# Walking an Antibody Across a FlgD Ig-like Domain, Mutation by Mutation

## The starting design and how it sits

The target was the FlgD Ig-like domain-containing protein from a Gemmatimonadota bacterium, and the binder was an antibody Fv, a heavy-chain and a light-chain variable domain. Every structure and every verdict on binding below was computed from a model, not measured in a laboratory.

Target sequence: MREDDPPKGFKLEQNYPNPFNPETRIPFTLDESLFEDGEPPAVSIRIFNILTQYVASPVALRVPGGDRLPVLQMEYPAPGRYEAYWDGRDRNGNLVASGIYLVQMTVGGKKDFIKMFVTK

Starting design, heavy chain then light chain: VH: EVQLVESGGGLVQPGGSLRLSCAASGFTLSDYLIHWVRQAPGKGLEWVASIYPLRDITSYADSVKGRFTISADTSKNTAYLQMNSLRAEDTAVYYCARSEITTFPRDDDDSFYWGQGTLVTVSS VL: DIQMTQSPSSLSASVGDRVTITCRASQSDITDAAWYQQKPGKAPKLLIYSNTKLQSGVPSRFSGSRSGTDFTLTISSLQPEDFATYYCQQDSGIRTTFGQGTKVEIK

Modelled complex:
Amino acid sequence: MREDDPPKGFKLEQNYPNPFNPETRIPFTLDESLFEDGEPPAVSIRIFNILTQYVASPVALRVPGGDRLPVLQMEYPAPGRYEAYWDGRDRNGNLVASGIYLVQMTVGGKKDFIKMFVTK
Amino acid sequence: EVQLVESGGGLVQPGGSLRLSCAASGFTLSDYLIHWVRQAPGKGLEWVASIYPLRDITSYADSVKGRFTISADTSKNTAYLQMNSLRAEDTAVYYCARSEITTFPRDDDDSFYWGQGTLVTVSS
Amino acid sequence: DIQMTQSPSSLSASVGDRVTITCRASQSDITDAAWYQQKPGKAPKLLIYSNTKLQSGVPSRFSGSRSGTDFTLTISSLQPEDFATYYCQQDSGIRTTFGQGTKVEIK
Repeated sequence: MREDDPPKGFKLEQNYPNPFNPETRIPFTLDESLFEDGEPPAVSIRIFNILTQYVASPVALRVPGGDRLPVLQMEYPAPGRYEAYWDGRDRNGNLVASGIYLVQMTVGGKKDFIKMFVTK
Repeated sequence: EVQLVESGGGLVQPGGSLRLSCAASGFTLSDYLIHWVRQAPGKGLEWVASIYPLRDITSYADSVKGRFTISADTSKNTAYLQMNSLRAEDTAVYYCARSEITTFPRDDDDSFYWGQGTLVTVSS
Repeated sequence: DIQMTQSPSSLSASVGDRVTITCRASQSDITDAAWYQQKPGKAPKLLIYSNTKLQSGVPSRFSGSRSGTDFTLTISSLQPEDFATYYCQQDSGIRTTFGQGTKVEIK
């Protein structure tokens, strides 16, 4: 159990709006420690339904070379706060059903999760 | 020291039930993604179920969905796997394992700790 | 369910050989893999995580790579203690899955 160590890594923040229809933004923060190697961290964000089946990945916003592409192993250039965007559609382009969805963020094998609520 | 200790394995008849326990020490279990992974004799590793108690997330492999339930008791720092309607193909060593998450980063760099396993035998 | 197709299922090699084991993911959203070593009677031991990152205490002769949905574990110079079964694991989602395993035997 760590009590005194500063956090290292990243933080997935609550999406806004929440609940939403049909689109939302998913904020997250990349800590300076992820950049100490000189290699940009690769970030993945995945959205799952309540059965933990993959639905989609939100797209990156305002990332050089990655704008509006799915956040899957996407390299980020600098520490800071970022947002990803989800239009509420699955990989087939269909709007998803109302309900609870899970968001997973992965960097360097470590994960963070939030829940988000789609309303119609 | 991080430890995961599985218990509750044994011999059971087809259609029977068992409850496996995974006692954690050296970390707060509810802060991590906890998995059950099984290995049939002479076979490979098969993921069974996961729980992330902090977010109330559970997930199951198709082969066990509807028969097995993963849970955690945070006051005992213990995860459980309730196995119902057991079949011969459920015979395996069942491992408990922990994934790391960044909400509570640690200095140790193992991203997936394993227990020593507990044997479940489903046989007439 | 997501499939990780691991090959070969077994191989024989001499001490000093370069050994390559491959996993292919069934879906393109699978971008993260880990590699495990397992010796008889023991729990699996993590070797590589996040495709390329070497776990602490693991010899540098082990390395990992990714190209699309293909994930590779390489042992640059096989040692006698590397006789074991190796598994890939996709670690991209909540539903994690393993390859079928590769048994490495020393000639």

Residues are numbered sequentially along each chain, not by an antibody scheme.

In the starting model, the heavy-chain CDR-H2 loop sat over target Phe113. Tyr52, Arg55 and Ile57 packed there, and the Arg55 side chain hydrogen-bonded to the Phe113 backbone. CDR-H3 ran along a basic stretch of the target, where heavy-chain Glu100 formed a salt bridge with Lys110. The light chain covered the other side: Asp29 paired with target Arg91, Thr31 and Asp32 reached Arg46 and Gln73, Asp91 met Lys111, and Ile94 packed on Phe48, Thr52 and Phe113. It was thus a site of positive charges around a greasy center.

Each candidate below carried two mutations and was compared with the parent sequence, meaning the best design up to that point.

## Light-chain Asp91 to Gln and Ile94 to Val

This pair was predicted to be strongly deleterious, so the parent sequence stayed unchanged. In the parent, Asp91 in CDR-L3 held target Lys111 through a salt bridge and a backbone hydrogen bond, while Ile94 packed on Phe48, Thr52 and Phe113. The candidate's model settled on no reliable binding arrangement, so its new contacts cannot be read. Losing the negative charge opposite a lysine is a likely contributor; the Ile94 change only trimmed a greasy side chain.

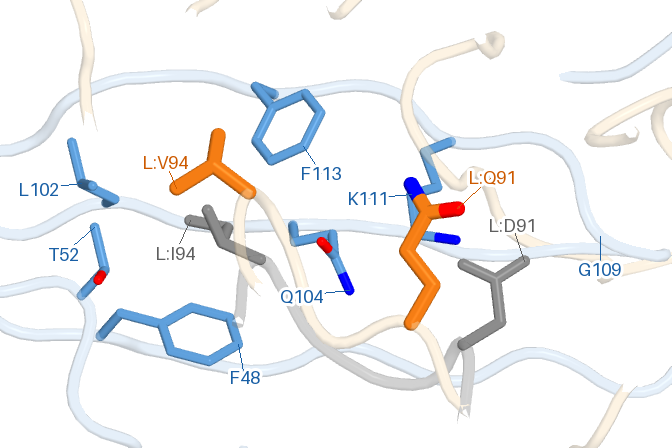
Light-chain Ile94 to Val and Asp91 to Gln, laid onto the parent's pose, with old side chains in gray, new ones in orange, and target Phe48, Thr52, Leu102, Gln104, Gly109, Lys111 and Phe113 in blue. These views use one predicted model apiece and draw its polar contacts as dashes; the text counts only contacts that most of the models share.

## Heavy-chain Glu100 to Asp and light-chain Ser92 to Leu

Computed binding went down sharply, and the candidate was dropped. Heavy-chain Glu100, in CDR-H3, had packed on target Lys110 and formed a salt bridge with it. Light-chain Ser92, in CDR-L3, had used its backbone to hydrogen-bond with Arg46 and Gln104. Neither replacement could be placed with confidence. Asp keeps the charge but is shorter, and Leu puts a bulky greasy group near an arginine; either could have hurt, and the pair does not say which.

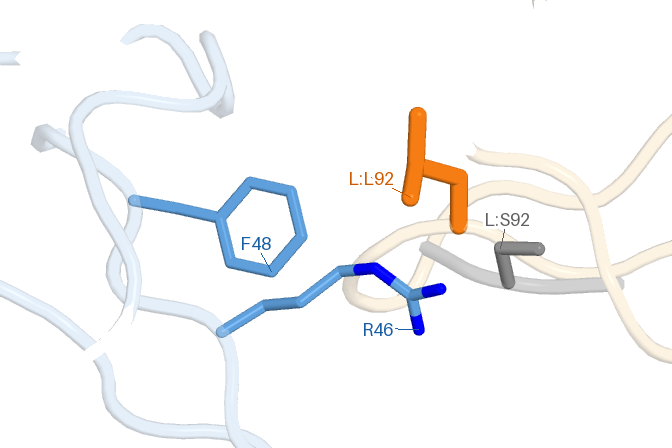
Light-chain Ser92 to Leu, shown with target Arg46 and Phe48.

## Heavy-chain Phe27 to Tyr and light-chain Asp32 to Gln

The calculation strongly disfavored this candidate, leaving the parent sequence in place. Heavy-chain Phe27, in CDR-H1, had no lasting contact with the target. Light-chain Asp32, in CDR-L1, had hydrogen-bonded to target Gln73. Once again the model gave no trustworthy pose. Gln can still hydrogen-bond but lacks the negative charge of Asp, which may matter on so basic a surface, though the contacts alone do not settle the cause.

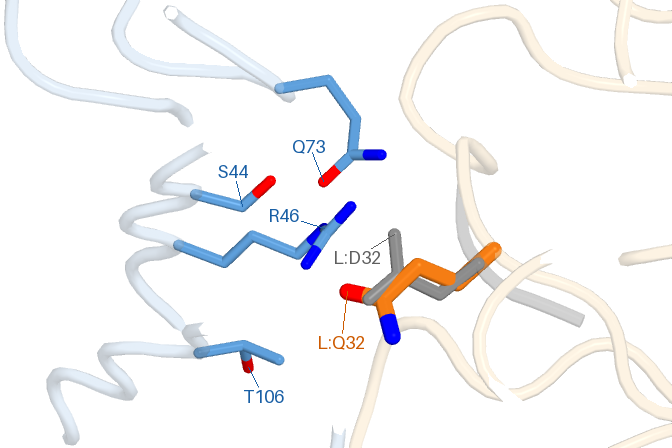
Light-chain Asp32 to Gln, shown with target Ser44, Arg46, Gln73 and Thr106.

## Heavy-chain Pro105 to Val and light-chain Thr31 to Glu

This candidate ranked lower than the parent sequence, which was kept. Heavy-chain Pro105 had packed on target Lys8, and Val105 lost that contact. Light-chain Thr31 had hydrogen-bonded to Arg46 and packed on Gln73; Glu31 gained a salt bridge with Arg46 and a hydrogen bond to Ser44, and still touched Gln73. Elsewhere, however, the light-chain Asp29 salt bridge with Arg91, the Asp32 hydrogen bond to Gln73 and the heavy-chain Ser59 packing on Thr52 all disappeared. The new charge pair apparently did not repay those losses.

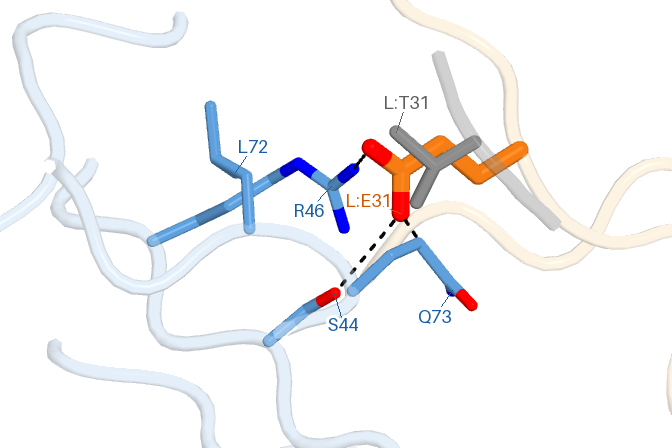
Light-chain Thr31 to Glu, shown with target Ser44, Arg46, Leu72 and Gln73.

## Heavy-chain Ile101 to Gln and light-chain Gln27 to Glu

The pair was predicted to be beneficial, and both mutations were carried forward into a new parent sequence. Heavy-chain Ile101, in CDR-H3, had only brushed target Lys111; Gln101 lightly touched Lys8, Lys110 and Lys111. Light-chain Gln27, in CDR-L1, had made no steady contact, whereas Glu27 formed a salt bridge with target Arg91. Matching an acid to an arginine is a plausible source of the gain, but the two mutations were never separated, so the credit is shared.

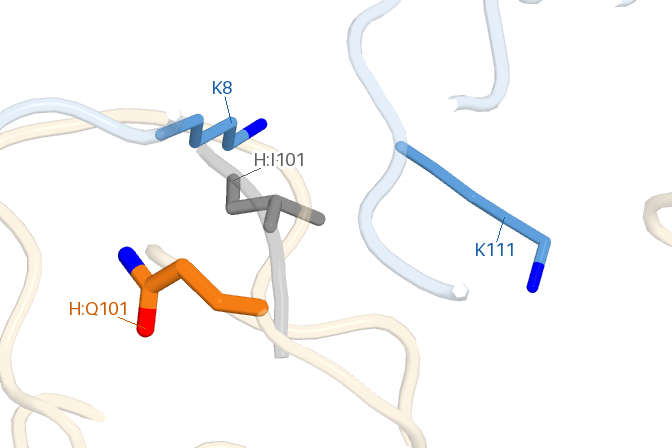
Heavy-chain Ile101 to Gln, shown with target Lys8 and Lys111.

## Heavy-chain Thr58 to Ile and light-chain Asp29 to Ile

Predicted binding was much weaker, and neither mutation was kept. Heavy-chain Thr58, at the edge of CDR-H2, had made only slight contact with target Thr52. Light-chain Asp29 was far busier: its backbone hydrogen-bonded to Arg46, and its side chain packed on Tyr54 and formed a salt bridge with Arg91. The model found no dependable pose for the candidate. Swapping an acid for a greasy side chain beside arginines probably contributed.

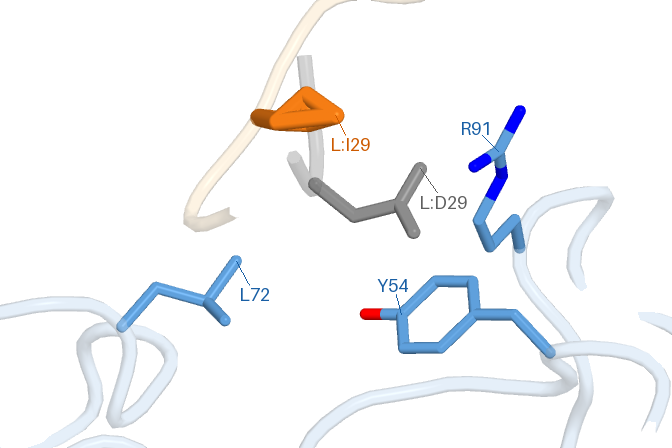
Light-chain Asp29 to Ile, laid onto the parent's pose, shown with target Tyr54, Leu72 and Arg91.

## Heavy-chain Thr102 to Trp and light-chain Ser92 to Tyr

Both mutations introduced a large aromatic ring, and together they were predicted to be strongly deleterious; the parent sequence stood. Heavy-chain Thr102 had packed on target Lys111 and Phe113, and light-chain Ser92 had made its backbone hydrogen bonds to Arg46 and Gln104. No credible arrangement emerged with the new residues. Their size may have been too much for positions close to the target, but which ring did more harm is unknown.

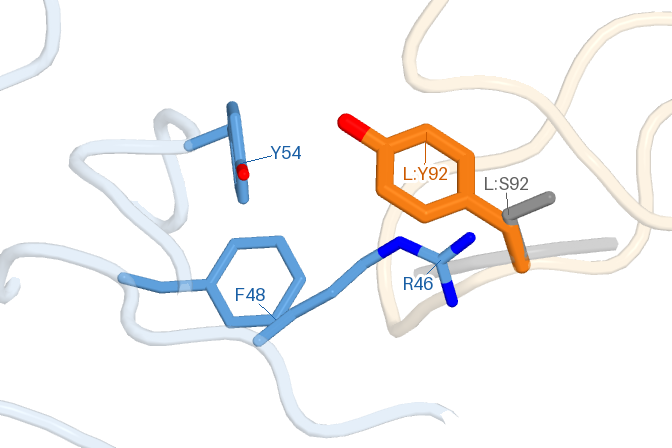
Light-chain Ser92 to Tyr, shown with target Arg46, Phe48 and Tyr54.

## Heavy-chain Ser99 to Met and light-chain Gly93 to Val

This candidate ranked higher, and both mutations joined the parent sequence. Heavy-chain position 99 made no steady contact before or after, so the interface does not show what Met99 contributed. Light-chain Gly93 had only grazed Phe48, Gln104 and Lys111, while Val93 packed on target Phe48 and Tyr54. Heavy-chain Glu100 also gained packing on Lys111, and Gln101 on Lys110. A greasy side chain against two aromatic ones is a reasonable, though unisolated, explanation.

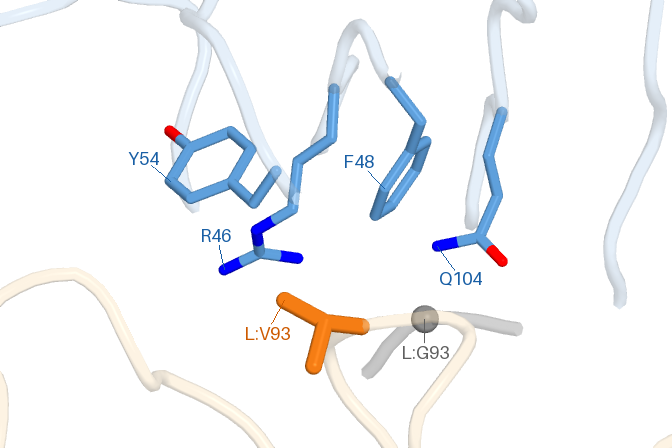
Light-chain Gly93 to Val, shown with target Arg46, Phe48, Tyr54 and Gln104.

## Heavy-chain Arg55 to Tyr and light-chain Ser92 to Thr

The modelled interaction got weaker, and the parent sequence was retained. Heavy-chain Arg55 had packed on target Phe113, hydrogen-bonded to its backbone, and used its own backbone to bond with Lys115. Tyr55 packed more widely, on Leu102, Phe113, Ile114 and Lys115, and kept the bond to the Phe113 backbone, but lost the one to Lys115. Light-chain Thr92 packed on Arg46 in place of the backbone hydrogen bond there, keeping the one to Gln104. Extra packing seemingly did not make up for the lost polar contacts.

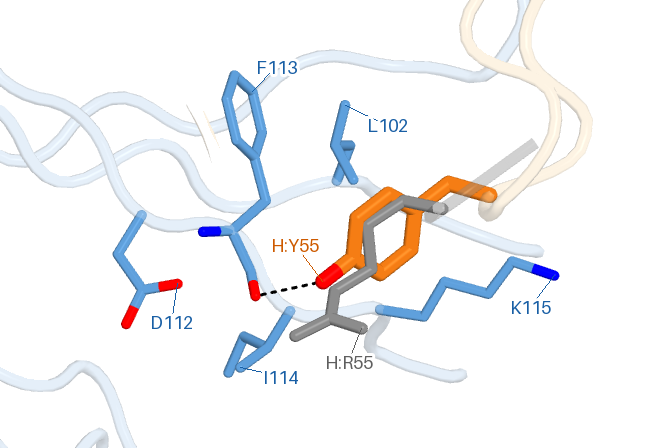
Heavy-chain Arg55 to Tyr, shown with target Leu102, Asp112, Phe113, Ile114 and Lys115.

## Heavy-chain Thr58 to Ile and light-chain Ser92 to Gly

The calculation rated this pair neutral, and the parent sequence was not replaced. Heavy-chain Ile58 grazed target Thr52 just as Thr58 had. Light-chain Gly92 kept both backbone hydrogen bonds, to Arg46 and Gln104, which makes sense because they never depended on the serine side chain. Light-chain Asp32 gained a salt bridge with Arg46, while heavy-chain Gln101 lost its packing on Lys110.

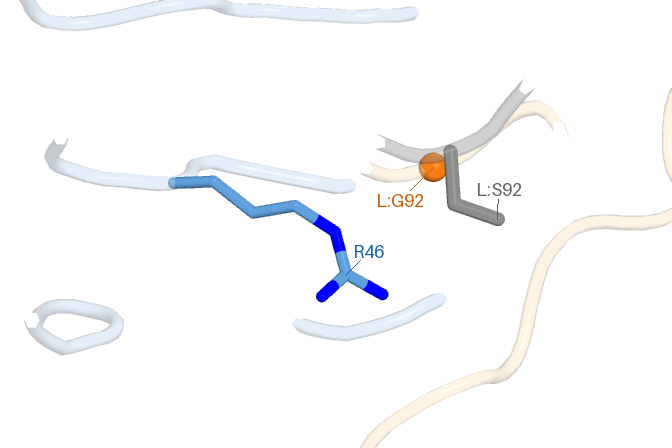
Light-chain Ser92 to Gly, shown with target Arg46.

## Heavy-chain Thr58 to Arg and heavy-chain Asp110 to Asn

Computed binding was essentially unchanged, so neither mutation was adopted. Arg58 still made only faint contact with target Thr52, despite its greater size and charge. Heavy-chain residue 110, in CDR-H3, had no steady contact as Asp or as Asn. Side chains that hardly meet the target would be expected to have little influence.

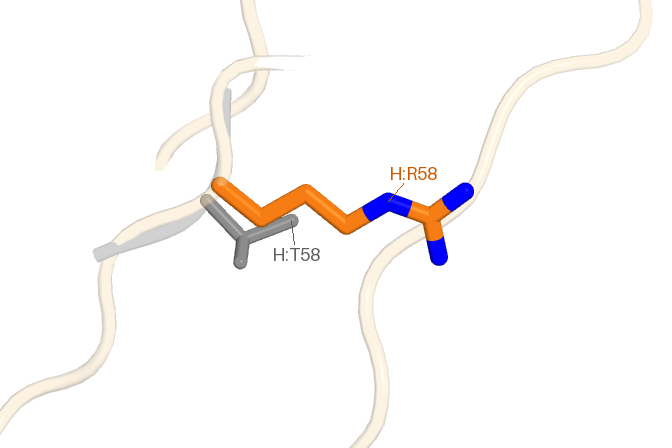
Heavy-chain Thr58 to Arg, with no target residue close enough to be drawn.

## Heavy-chain Arg55 to Pro and heavy-chain Gln101 to Val

This candidate was disfavored by the calculation, and the parent sequence remained. Pro55 lost everything Arg55 had offered: the packing on target Phe113, the hydrogen bond to its backbone and the backbone bond to Lys115. Val101 only skimmed Lys8 and Lys111, where Gln101 had packed on Lys110 and shared a backbone-to-backbone hydrogen bond with Lys111. With contacts lost at both positions, the drop is unsurprising but cannot be divided between them.

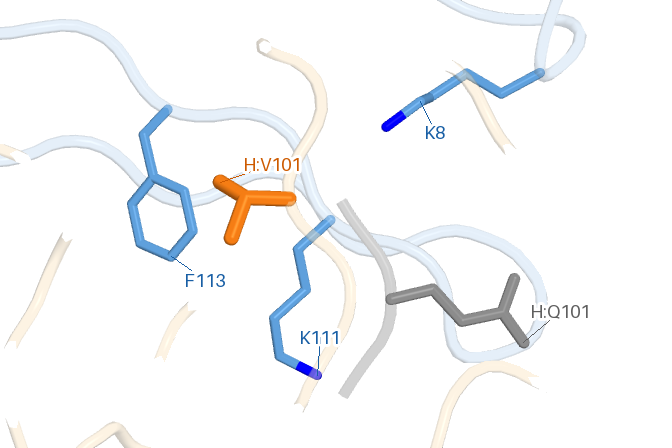
Heavy-chain Gln101 to Val, with the old binder laid onto the new pose, shown with target Lys8, Lys111 and Phe113.

## Heavy-chain Asp110 to Glu and light-chain Ser92 to Ala

Another neutral prediction followed, and the parent sequence was left alone. Heavy-chain Glu110 stayed out of steady contact, as Asp110 had been. Light-chain Ala92 preserved the backbone hydrogen bonds to target Arg46 and Gln104. The serine hydroxyl therefore seems dispensable in the model.

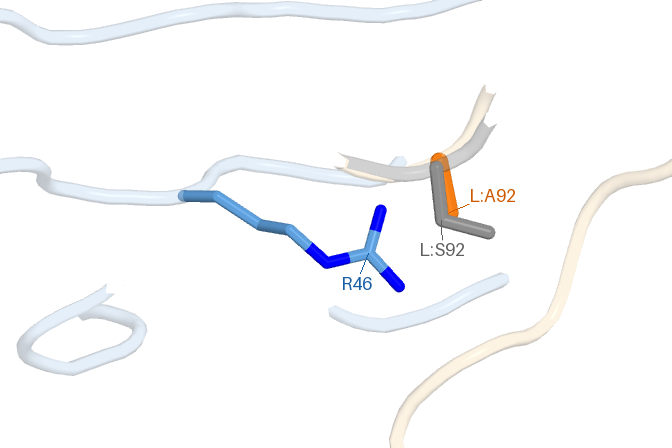
Light-chain Ser92 to Ala, shown with target Arg46.

## Heavy-chain Thr103 to Ser and light-chain Ser92 to Gln

The pair was predicted to be deleterious and went no further. Heavy-chain Thr103 had lightly touched target Lys8; Ser103 instead gained a backbone hydrogen bond to Lys110. Light-chain Gln92 packed on Arg46 and kept its backbone bond to Gln104, but gave up the one to Arg46. Light-chain Thr31 also lost its hydrogen bond to Arg46. A longer side chain at position 92 may have disturbed the contacts around that arginine.

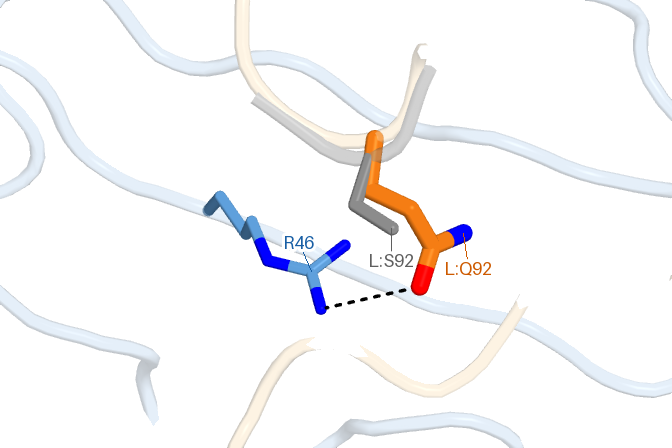
Light-chain Ser92 to Gln, shown with target Arg46.

## Light-chain Glu27 to Met and light-chain Asp91 to Tyr

Predicted binding fell steeply, and the parent sequence was kept. Met27 could not replace the Glu27 salt bridge with target Arg91, and Tyr91 lost the backbone hydrogen bond that Asp91 had made to Lys111. The whole pose also shifted, taking with it the heavy-chain Gln101 packing on Lys110, the light-chain Asp32 bond to Gln73 and the Ser92 backbone bond to Arg46. Removing two acids from a binder facing a basic surface is a likely part of the cause.

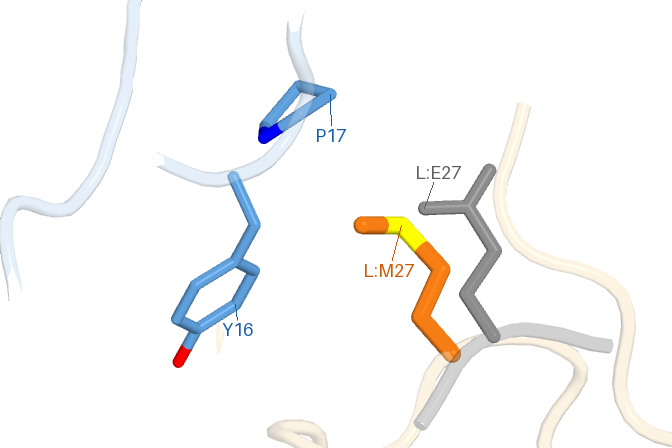
Light-chain Glu27 to Met, with the old binder laid onto the new pose, shown with target Tyr16 and Pro17.

## Heavy-chain Arg55 to Asp and light-chain Asp29 to Leu

The outcome was strongly deleterious by prediction, and the parent sequence survived intact. Heavy-chain Arg55 had its packing and hydrogen bonds at target Phe113 and Lys115. Light-chain Asp29 had paired with Arg91, met Tyr54 through packing and a hydrogen bond, and bonded to Arg46 through its backbone. The candidate yielded no pose worth interpreting. Each mutation discarded a charge from a well-connected position, so either or both could be to blame.

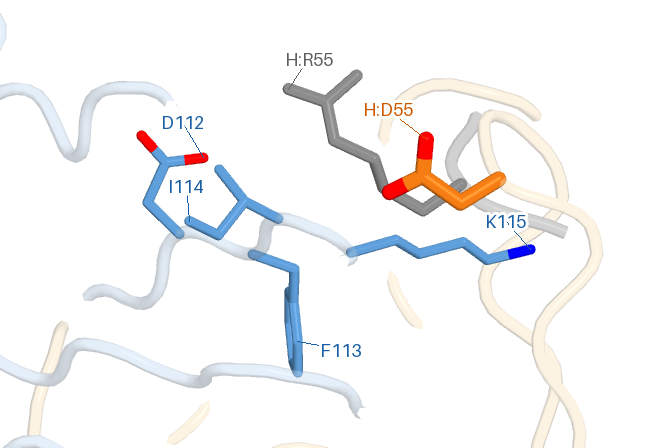
Heavy-chain Arg55 to Asp, laid onto the parent's pose, shown with target Asp112, Phe113, Ile114 and Lys115.

## Heavy-chain Ile57 to Met and heavy-chain Thr103 to Trp

This candidate ranked lower, and its mutations were not adopted. Met57 packed on target Leu102 and Phe113 exactly as Ile57 had. Trp103 packed on Gly9, Phe10, Leu34, Val107 and Lys110, where Thr103 had merely touched Lys8. Two salt bridges even appeared, from heavy-chain Arg55 to Asp112 and from heavy-chain Asp56 to Lys115. The contacts do not explain the weaker prediction; a longer contact list is not always a better interface.

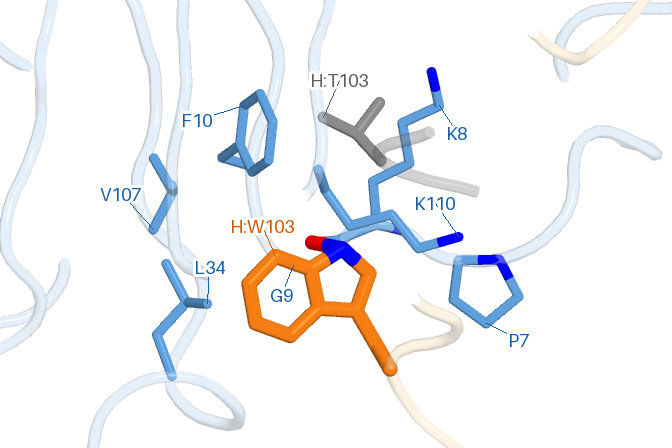
Heavy-chain Thr103 to Trp, with the old binder laid onto the new pose, shown with target Pro7, Lys8, Gly9, Phe10, Leu34, Val107 and Lys110.

## The best design

The overall best was the parent sequence that stood at the end, carrying heavy-chain Ser99 to Met and Ile101 to Gln, and light-chain Gln27 to Glu and Gly93 to Val. It was predicted to bind far better than the starting design.

Best design, heavy chain then light chain: VH: EVQLVESGGGLVQPGGSLRLSCAASGFTLSDYLIHWVRQAPGKGLEWVASIYPLRDITSYADSVKGRFTISADTSKNTAYLQMNSLRAEDTAVYYCARMEQTTFPRDDDDSFYWGQGTLVTVSS VL: DIQMTQSPSSLSASVGDRVTITCRASESDITDAAWYQQKPGKAPKLLIYSNTKLQSGVPSRFSGSRSGTDFTLTISSLQPEDFATYYCQQDSVIRTTFGQGTKVEIK

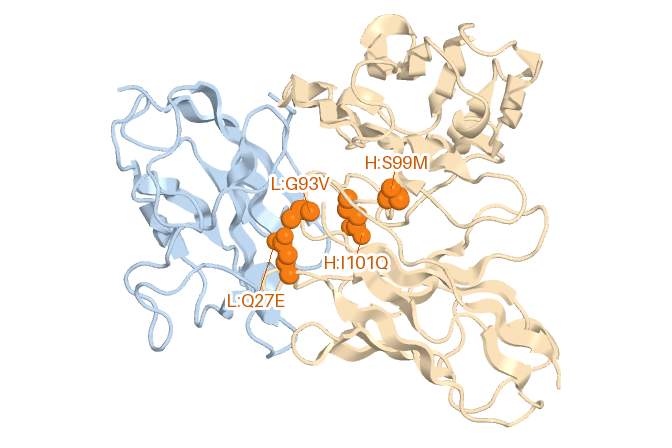
The whole final complex, with the target in pale blue, the binder in pale orange, and the side chains that differ from the start as orange spheres.

## What this target wants from a binder

The predictions favor an acidic light chain against this basic surface. Asp29 and Glu27 face target Arg91, and Asp91 sits by Lys111; every candidate that replaced one of these acids with an uncharged residue ranked far lower, though always alongside a second mutation. Asp32 deserves the same caution on thinner evidence.

At light-chain position 92, the backbone does the work. Gly and Ala were neutral there, while Thr, Gln, Leu and Tyr all appeared in weaker candidates, so a small residue looks safest. Next door, Val93 and Ile94 offer modest greasy surface to Phe48 and its neighbors, and Val93 came in with a predicted gain.

On the heavy chain, Arg55 is best kept: Tyr, Pro and Asp all coincided with losses. Ile57 supplies greasy packing on Leu102 and Phe113. In CDR-H3, a polar Gln101 suits the lysine stretch better than Val or Ile seemed to, and Glu100 is worth preserving, although its one replacement was not tested alone. Large aromatic residues at positions 102 and 103 are best avoided on present evidence, even when they add contacts. Heavy-chain positions 58 and 110 tolerated change and hold little predicted leverage.

Because mutations always came in pairs, these are leanings rather than rules, and whether any of these designs truly binds remains unknown.